# Nanobody replacements against a KTSC domain-containing protein

The target was a KTSC domain-containing protein from Pseudomonadota.

Target sequence: MRRVESSSIETVSYDHETRRLYLRFTGSGKAYVYYDVPSSIFDELMRAESKGGFVNTMIKGSYDYRRL

Starting nanobody, numbered sequentially along the chain: EVQLVESGGGLVQPGRSLTLSCAASGFAVSDRIMGWYRQAPGKQRELVAAINKGRPYPADSVKGRFTISRDNAKNSIYLQMNSLRPEDTALYYCAAFSRYSDDSYWGQGTQVTVSS

Folding the sequences together gives this model.
Amino acid sequence: MRRVESSSIETVSYDHETRRLYLRFTGSGKAYVYYDVPSSIFDELMRAESKGGFVNTMIKGSYDYRRL
Amino acid sequence: EVQLVESGGGLVQPGRSLTLSCAASGFAVSDRIMGWYRQAPGKQRELVAAINKGRPYPADSVKGRFTISRDNAKNSIYLQMNSLRPEDTALYYCAAFSRYSDDSYWGQGTQVTVSS
């Protein structure tokens, strides 16, 4: 699990074998798992300066998820 | 086989508008998450706007000024850039991401320079 520079995302973790993307949000402290996220999407998330913005545009609505 | 070709970049004065185009071949733009990225010298590339399942998502930094759109018949996406500022100066790339595989495709980029 990695802490990141973001106003809305506290930590990011990605399991390459299962393609599960784990996100924790700073404000709420809530954590989510997103399923079947390609590594190309994860790579661009990690490059993004606004990770919250990236999640809102590239991940939400594309992948099934569960609150942890 | 797969190509993304950007056009419409140029030199413009602050406060002006510019429209970028990206023509795709080898896949349907409706089948991908399509995006506009930009990269200024010495900086990491950043997502400017994306269109995903027909819904546009501008980045916060350009919200209200830039609008992404898609034309499925022309297999193209566009970026309408209004109220341009010097900090918008960058090489703008069109990108396509599979929702399911690790494939991604990137254009060569089109330069936008905003200067007096």
């Amino acid at each position: 699990m990695r802490r990141v520079e973001s106003s809305s995302i506290e930590t990011v973790s990605y399991d390459h074998e299962t393609r599960r993307l784990y996100l924790r949000f700073t404000g709420s402290g809530k954590a989510y798992v997103y399923y079947d996220v390609p590594s190309s999407i994860f790579d661009e998330l990690m490059r993004a300066e606004s990770k919250g913005g990236f999640v809102n545009t590239m991940i939400k609505g594309s992948y099934d998820y569960r609150r942890l | 086989e797969v190509q993304l070709v950007e056009s419409g970049g140029g030199l413009v004065q602050p406060g002006r508008s510019l429209t970028l185009s990206c023509a795709a071949s080898g896949f349907a733009v409706s089948d991908r998450i399509m995006g506009w990225y930009r990269q200024a010298p010495g900086k990491q590339r950043e997502l400017v706007a994306a269109i995903n399942k027909g819904r546009p998502y501008p980045a916060d930094s350009v919200k209200g000024r830039f609008t992404i759109s898609r034309d499925n018949a022309k297999n193209s996406i566009y970026l309408q850039m209004n109220s341009l500022r010097p900090e918008d100066t960058a090489l703008y790339y069109c990108a396509a991401f599979s929702r399911y595989s690790d494939d991604s495709y990137w254009g060569q980029g089109t330069q936008v320079t905003v200067s007096s």

All structures and outcomes here were predicted computationally, and none was tested by experiment.

Round 1. The nanobody received I33→L in CDR1 and R99→K, D102→I and S104→D in CDR3. On the target, I33 had rested against M58, the R99 backbone had hydrogen-bonded to Y63, and S104 had grazed S40. D102 had formed a salt bridge with target R19 and hydrogen bonds with S39 and S40. The variant ranked far worse than the start, which remained the working design. It could not be placed reliably on the target, and no single replacement could be blamed.

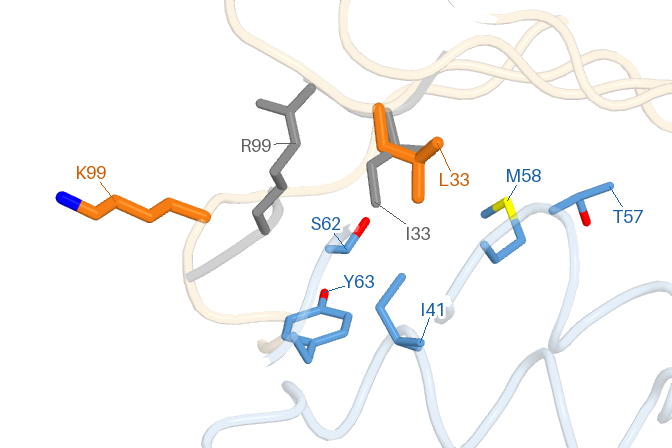
I33→L and R99→K are overlaid on the earlier pose, with old side chains in gray, new ones in orange, and target residues including M58 and Y63 in blue. Each close-up shows one of several predicted models, with close polar atoms joined by dashes; only those that persist from model to model count as bonds in the text.

Round 2. D103→E lengthened a CDR3 acid that only brushed target S40. The replacement was predicted to be neutral and was not kept. Glutamate made the same faint contact, suggesting that the extra reach found nothing useful.

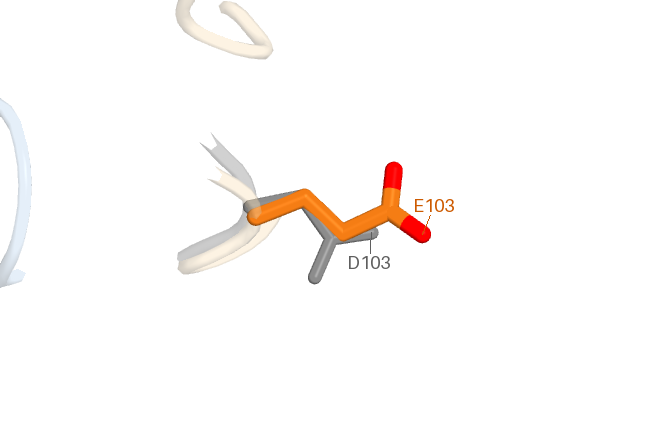
D103→E is shown, with no target residue near enough to draw.

Round 3. S104→I replaced the neighbouring serine, also in light contact with target S40. This variant came out ahead in the prediction and became the working design. Isoleucine packed against S40, and the pose shifted: binder L47 met target E44, and binder Y57 met target F54 and M58. Framework R45 lost both its salt bridge to target E44 and its approach to the like-charged target R47. Broader packing and less repulsion may have outweighed the lost bridge.

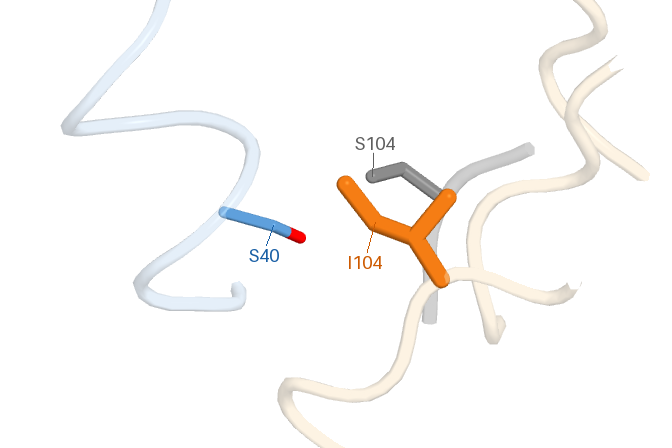
S104→I is shown beside target S40.

Round 4. F97→R, Y100→A, S101→P and D102→K were combined in CDR3. F97 had lain against target S40, I41 and E44, and the Y100 backbone had bonded to target R19. S101 had skimmed target R19 and P38, while D102 had held R19 and S39. Predicted binding was greatly reduced, and the set was dropped. No dependable pose emerged. A positive charge in place of the acid beside target R19 was one possible cause, as were the lost aromatic packing and the constraint of proline.

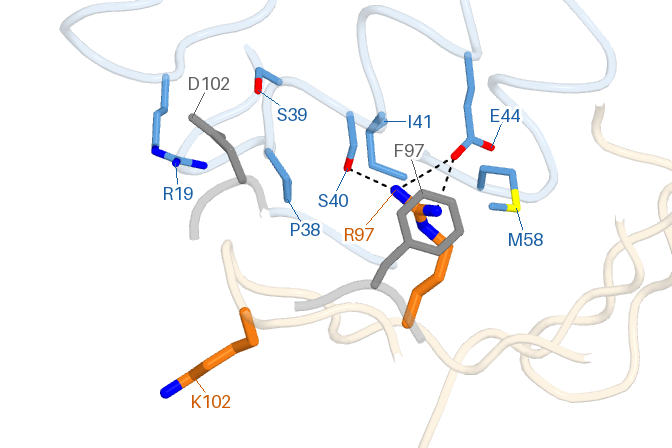
F97→R and D102→K appear with target R19, S39, S40, I41 and E44.

Round 5. I33→L, K53→L, R99→V and Y100→D spanned all three CDRs. I33 had contacted target M58, K53 had bonded to the backbone of target G61, and Y100 to target R19. R99 had no stable contact in the working design. The combination was predicted to be strongly deleterious and was discarded. Without a trustworthy pose, the cause stayed unresolved.

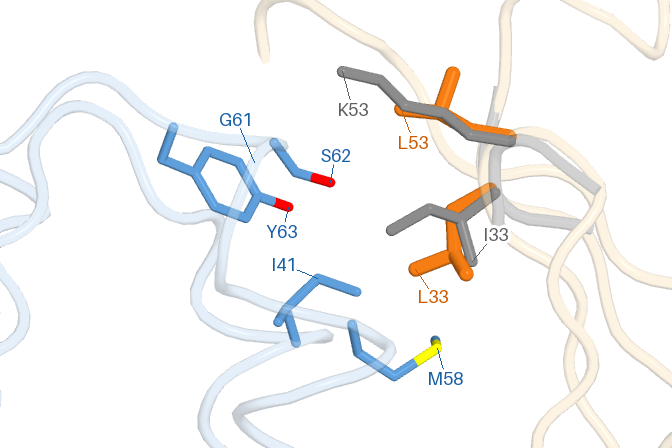
I33→L and K53→L are laid onto the earlier pose near target M58, G61 and S62.

Round 6. S101→E placed an acid at a CDR3 position that lightly touched target R19 and P38. It ranked worse, so serine stayed. Glutamate grazed those residues and S40 without forming a salt bridge to R19. Binder Y57 also lost its packing on target M58, as did binder F97 on target S40, so the new charge seemed to disturb the fit while earning nothing.

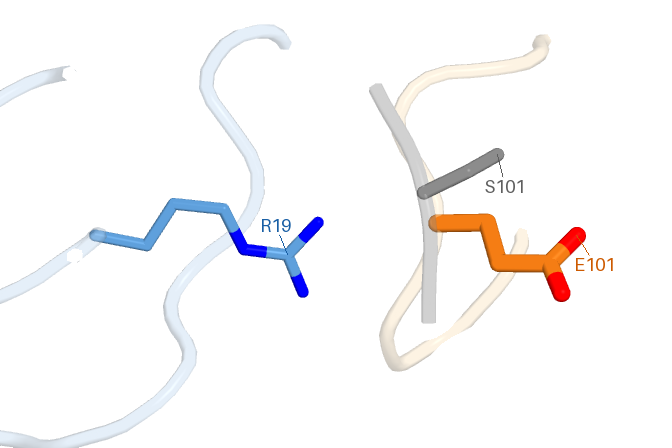
S101→E is shown with target R19.

Round 7. A50→W, K53→H and Y57→F in CDR2 accompanied D102→Y. On the target, A50 had touched M58, K53 had bonded to G61, Y57 had covered G53, F54, T57 and M58, and D102 had engaged R19 and S39. The variant fell far behind in the prediction and was set aside. W50 reached target F54 and M58, but F57 kept only G53 and T57, and H53 lost the hydrogen bond. Y102 lay against target P38 and S39 without the aspartate's polar bonds, for which added bulk was probably a poor substitute.

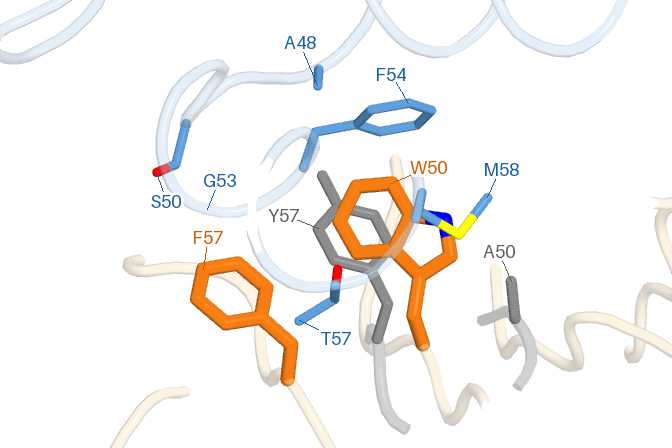
Y57→F and A50→W appear with target G53, F54, T57 and M58.

Round 8. The replacements were R55→K, Y100→T and D102→T. R55, in CDR2, had hydrogen-bonded to the backbone of target N56 and K60 and leaned on T57. Y100 had bonded to target R19, and D102 to R19 and S39. Predicted binding dropped sharply, and the working design stood. T100 preserved the backbone bond, but K55 only skimmed target N56 and T57, and T102 touched S39 with no hydrogen bond or salt bridge. The polar contacts lost at 55, 102 or both were a plausible cause.

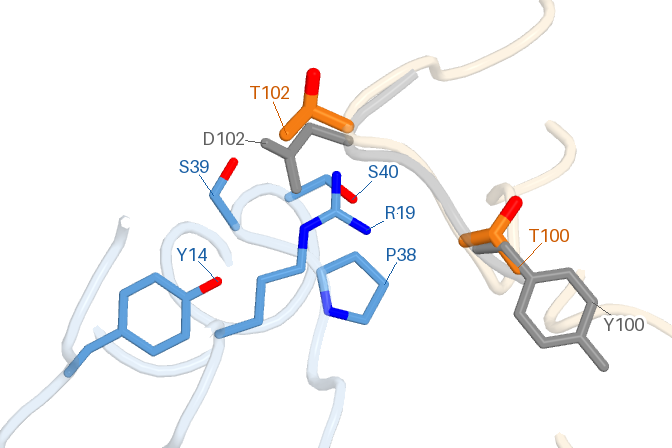
D102→T and Y100→T are shown near target R19, P38 and S39.

Round 9. K53→T, Y57→H, F97→K and S101→Y were made together. K53 had bonded to target G61, and S101 had brushed target R19 and P38. Y57 and F97 had covered the target helices around F54 and I41, respectively. This set ranked far worse and was not retained. No reliable pose was found, though putting more polar side chains against both hydrophobic patches may have contributed.

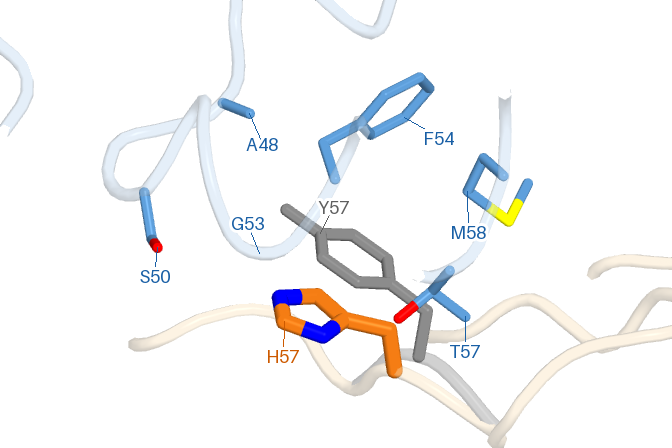
Y57→H is overlaid on the earlier pose beside target G53, F54, T57 and M58.

Round 10. P56→T exchanged a CDR2 proline in marginal contact with target T57. Predicted binding was essentially unchanged, and the working design kept proline. Threonine lightly touched target T57 and M58. Binder N52 gained packing on M58 while binder I33 lost it, and binder Y57 lost packing on T57, changes that may have roughly cancelled.

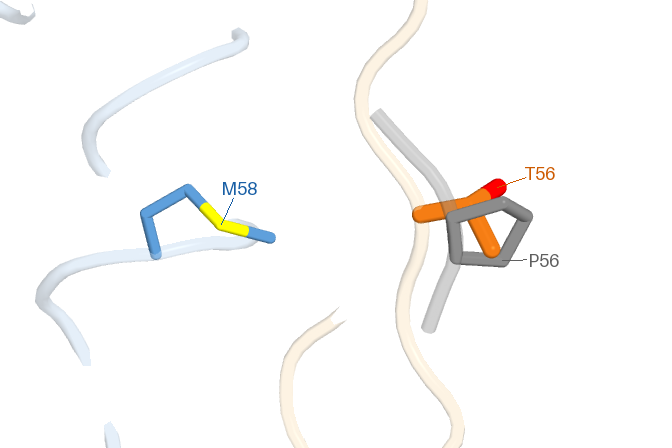
P56→T is shown with target M58.

Round 11. N52→R and P56→M in CDR2 were joined by D102→G. N52 had hydrogen-bonded to target S62 and the T57 backbone, P56 had grazed T57, and D102 had bonded to target R19 and S39. The prediction put the variant far behind, and it was dropped. R52 kept the S62 bond and lay against target G61, but lost the T57 bond, while binder K53 lost its bond to G61. M56 added little. G102 merely brushed target S40, so both loops were probably less well anchored.

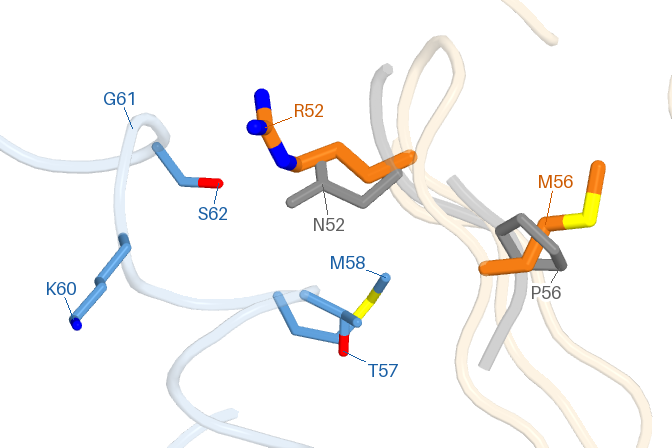
N52→R and P56→M appear with target T57, G61 and S62.

Round 12. R55→Y, Y57→V and R99→S were combined. R55 had bonded to the target backbone at N56 and K60, Y57 had spread over target G53, F54, T57 and M58, and R99 had lacked a steady partner. The set was predicted to be highly deleterious and was not adopted. In a shifted pose, Y55 only grazed target G61, V57 packed on T57 alone, and S99 skimmed target D36 and P38. Binder R45 returned to target E44 and R47, while other packing on E44 and M58 disappeared. The reduced CDR2 contact may have explained part of the decline.

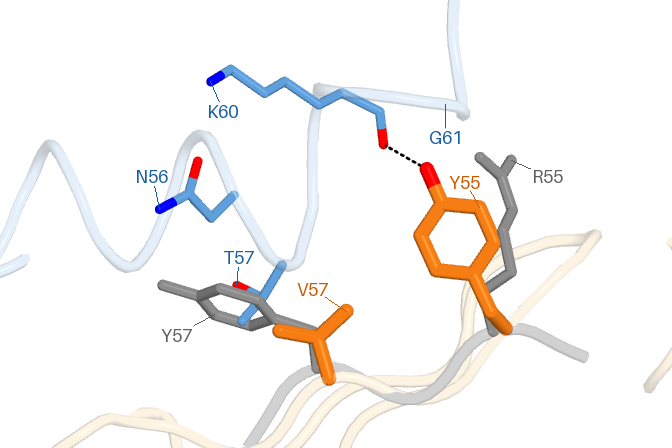
Y57→V and R55→Y are shown near target N56, T57, K60 and G61, with the old binder laid onto the new pose.

Round 13. R99→M alone replaced the CDR3 arginine that had no persistent target contact. The variant ranked far worse, and arginine stayed. No credible pose remained, which the contacts did not explain. Arginine might have supported the loop's shape or supplied a useful charge, and its removal could also have mattered in rounds 1, 5 and 12.

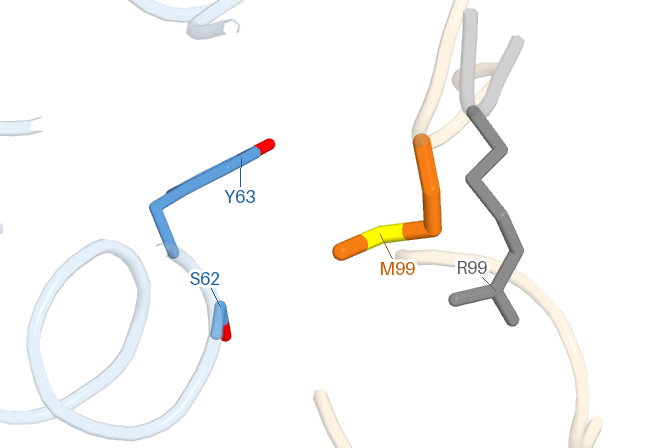
R99→M is shown with target S62 and Y63.

Round 14. S98→T, S101→G and D102→K altered CDR3. Both serines had brushed target P38, S101 had also grazed target R19, and D102 had bonded to R19 and S39. Predicted binding was much reduced, leaving the working design as it was. T98 and G101 made only faint contacts, and K102 had no stable partner, perhaps because R19 repelled it. Binder D103 took over the salt bridge to R19 and a hydrogen bond to S39, apparently without making up the loss.

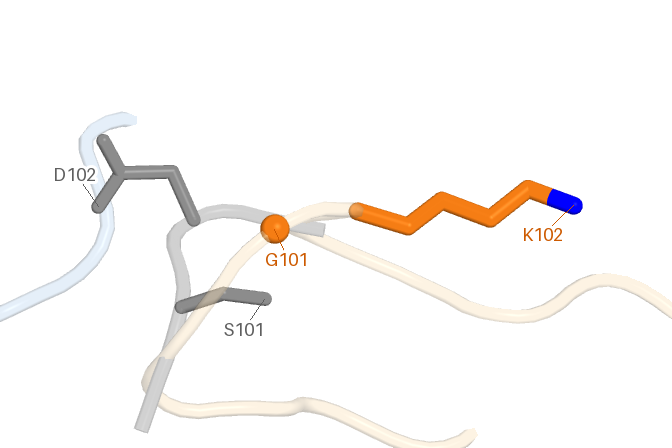
D102→K and S101→G are shown with the old binder laid onto the new pose and no target residue close enough to draw.

Round 15. R55→K came with F97→L, Y100→S and D102→S. On the target, R55 had contacted N56, T57 and K60, F97 had covered S40, I41 and E44, Y100 had bonded to R19, and D102 had held R19 and S39. Predicted binding improved, and this became the working design. S102 kept the hydrogen bonds to the S39 side chain and backbone, with no salt bridge. S100 kept the backbone bond to R19, and binder R99 regained its backbone bond to target Y63. K55 and L97 made only light contacts, and some packing was lost elsewhere, so the contacts did not fully explain the gain. Round 8 had also carried K55 and lacked the salt bridge, which pointed to the S39 bonds as important, although positions 97 and 100 differed too.

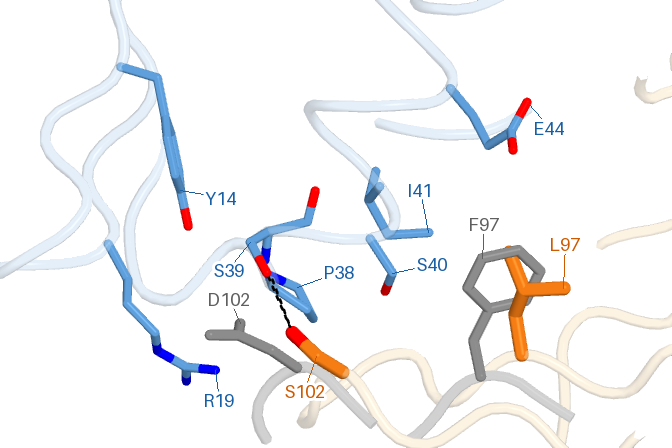
D102→S and F97→L appear with target R19, S39, I41 and E44.

Round 16. R32→Y in CDR1 was combined with P56→T and P58→Y in CDR2. P56 had grazed target T57, and the other two had no lasting contact. The variant ranked better and was carried forward. The T56 backbone hydrogen-bonded to target T57, Y58 brushed target S50, and Y32 found no steady partner. Binder L47 gained packing on target F54, and binder K55 bonded to the backbone of target N56. Against that, binder A50 and K53 lost their contacts with target M58 and G61, and binder E46 approached the like-charged target E49. Since P56→T alone had been neutral in an earlier background, removing both prolines may have let CDR2 settle differently, but no replacement could be credited separately.

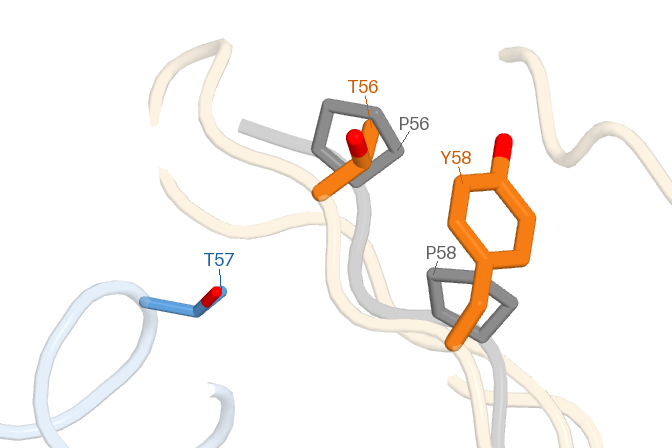
P56→T and P58→Y are shown with target T57.

The best design overall was that of round 16, which carried R32→Y, R55→K, P56→T, P58→Y, F97→L, Y100→S, D102→S and S104→I. It ranked far better than the start, and its interface was predicted with confidence.

Final nanobody: EVQLVESGGGLVQPGRSLTLSCAASGFAVSDYIMGWYRQAPGKQRELVAAINKGKTYYADSVKGRFTISRDNAKNSIYLQMNSLRPEDTALYYCAALSRSSSDIYWGQGTQVTVSS

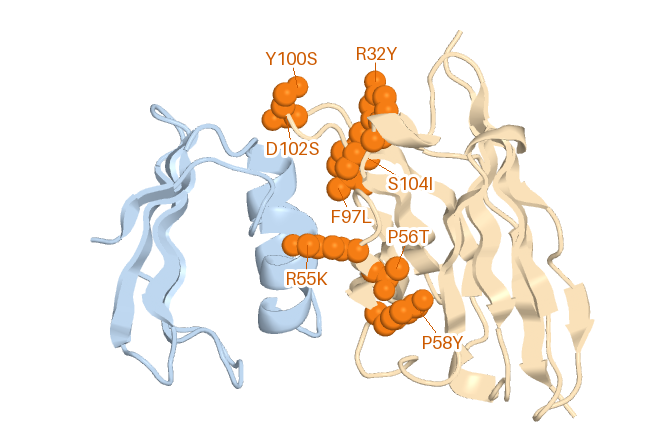
The whole final complex is shown with the target in pale blue, the binder in pale orange, and side chains that differ from the start as orange spheres.

In CDR3, the predictions favored a small side chain at 102 that hydrogen-bonded to target S39. Aspartate and serine both did so, and the salt bridge to target R19 appeared dispensable. They also favored isoleucine at 104 against target S40, the only gain traced to a single replacement, and arginine at 99, even though its bond to target Y63 came from the backbone. Position 100 likewise used its backbone to reach target R19 and accepted serine, while 97 was hydrophobic in every working design.

Elsewhere, the favored designs kept binder I33 near target M58, and the final one placed binder L47 and Y57 against target F54. Polar binder residues N52, K55 and T56 bonded to the target stretch from N56 to S62, largely through its backbone. The framework contributed too, with Y37 bonding to target E44 and S61 to target E49, although binder E46 and D60 left like charges near E49.

The predictions argued most directly against methionine at binder position 99 and glutamate at 101. They also disfavored sets with a positive charge at 97, a residue other than tyrosine at 57, or isoleucine, lysine, tyrosine, threonine or glycine at 102, though those warnings rested on replacements made in combination.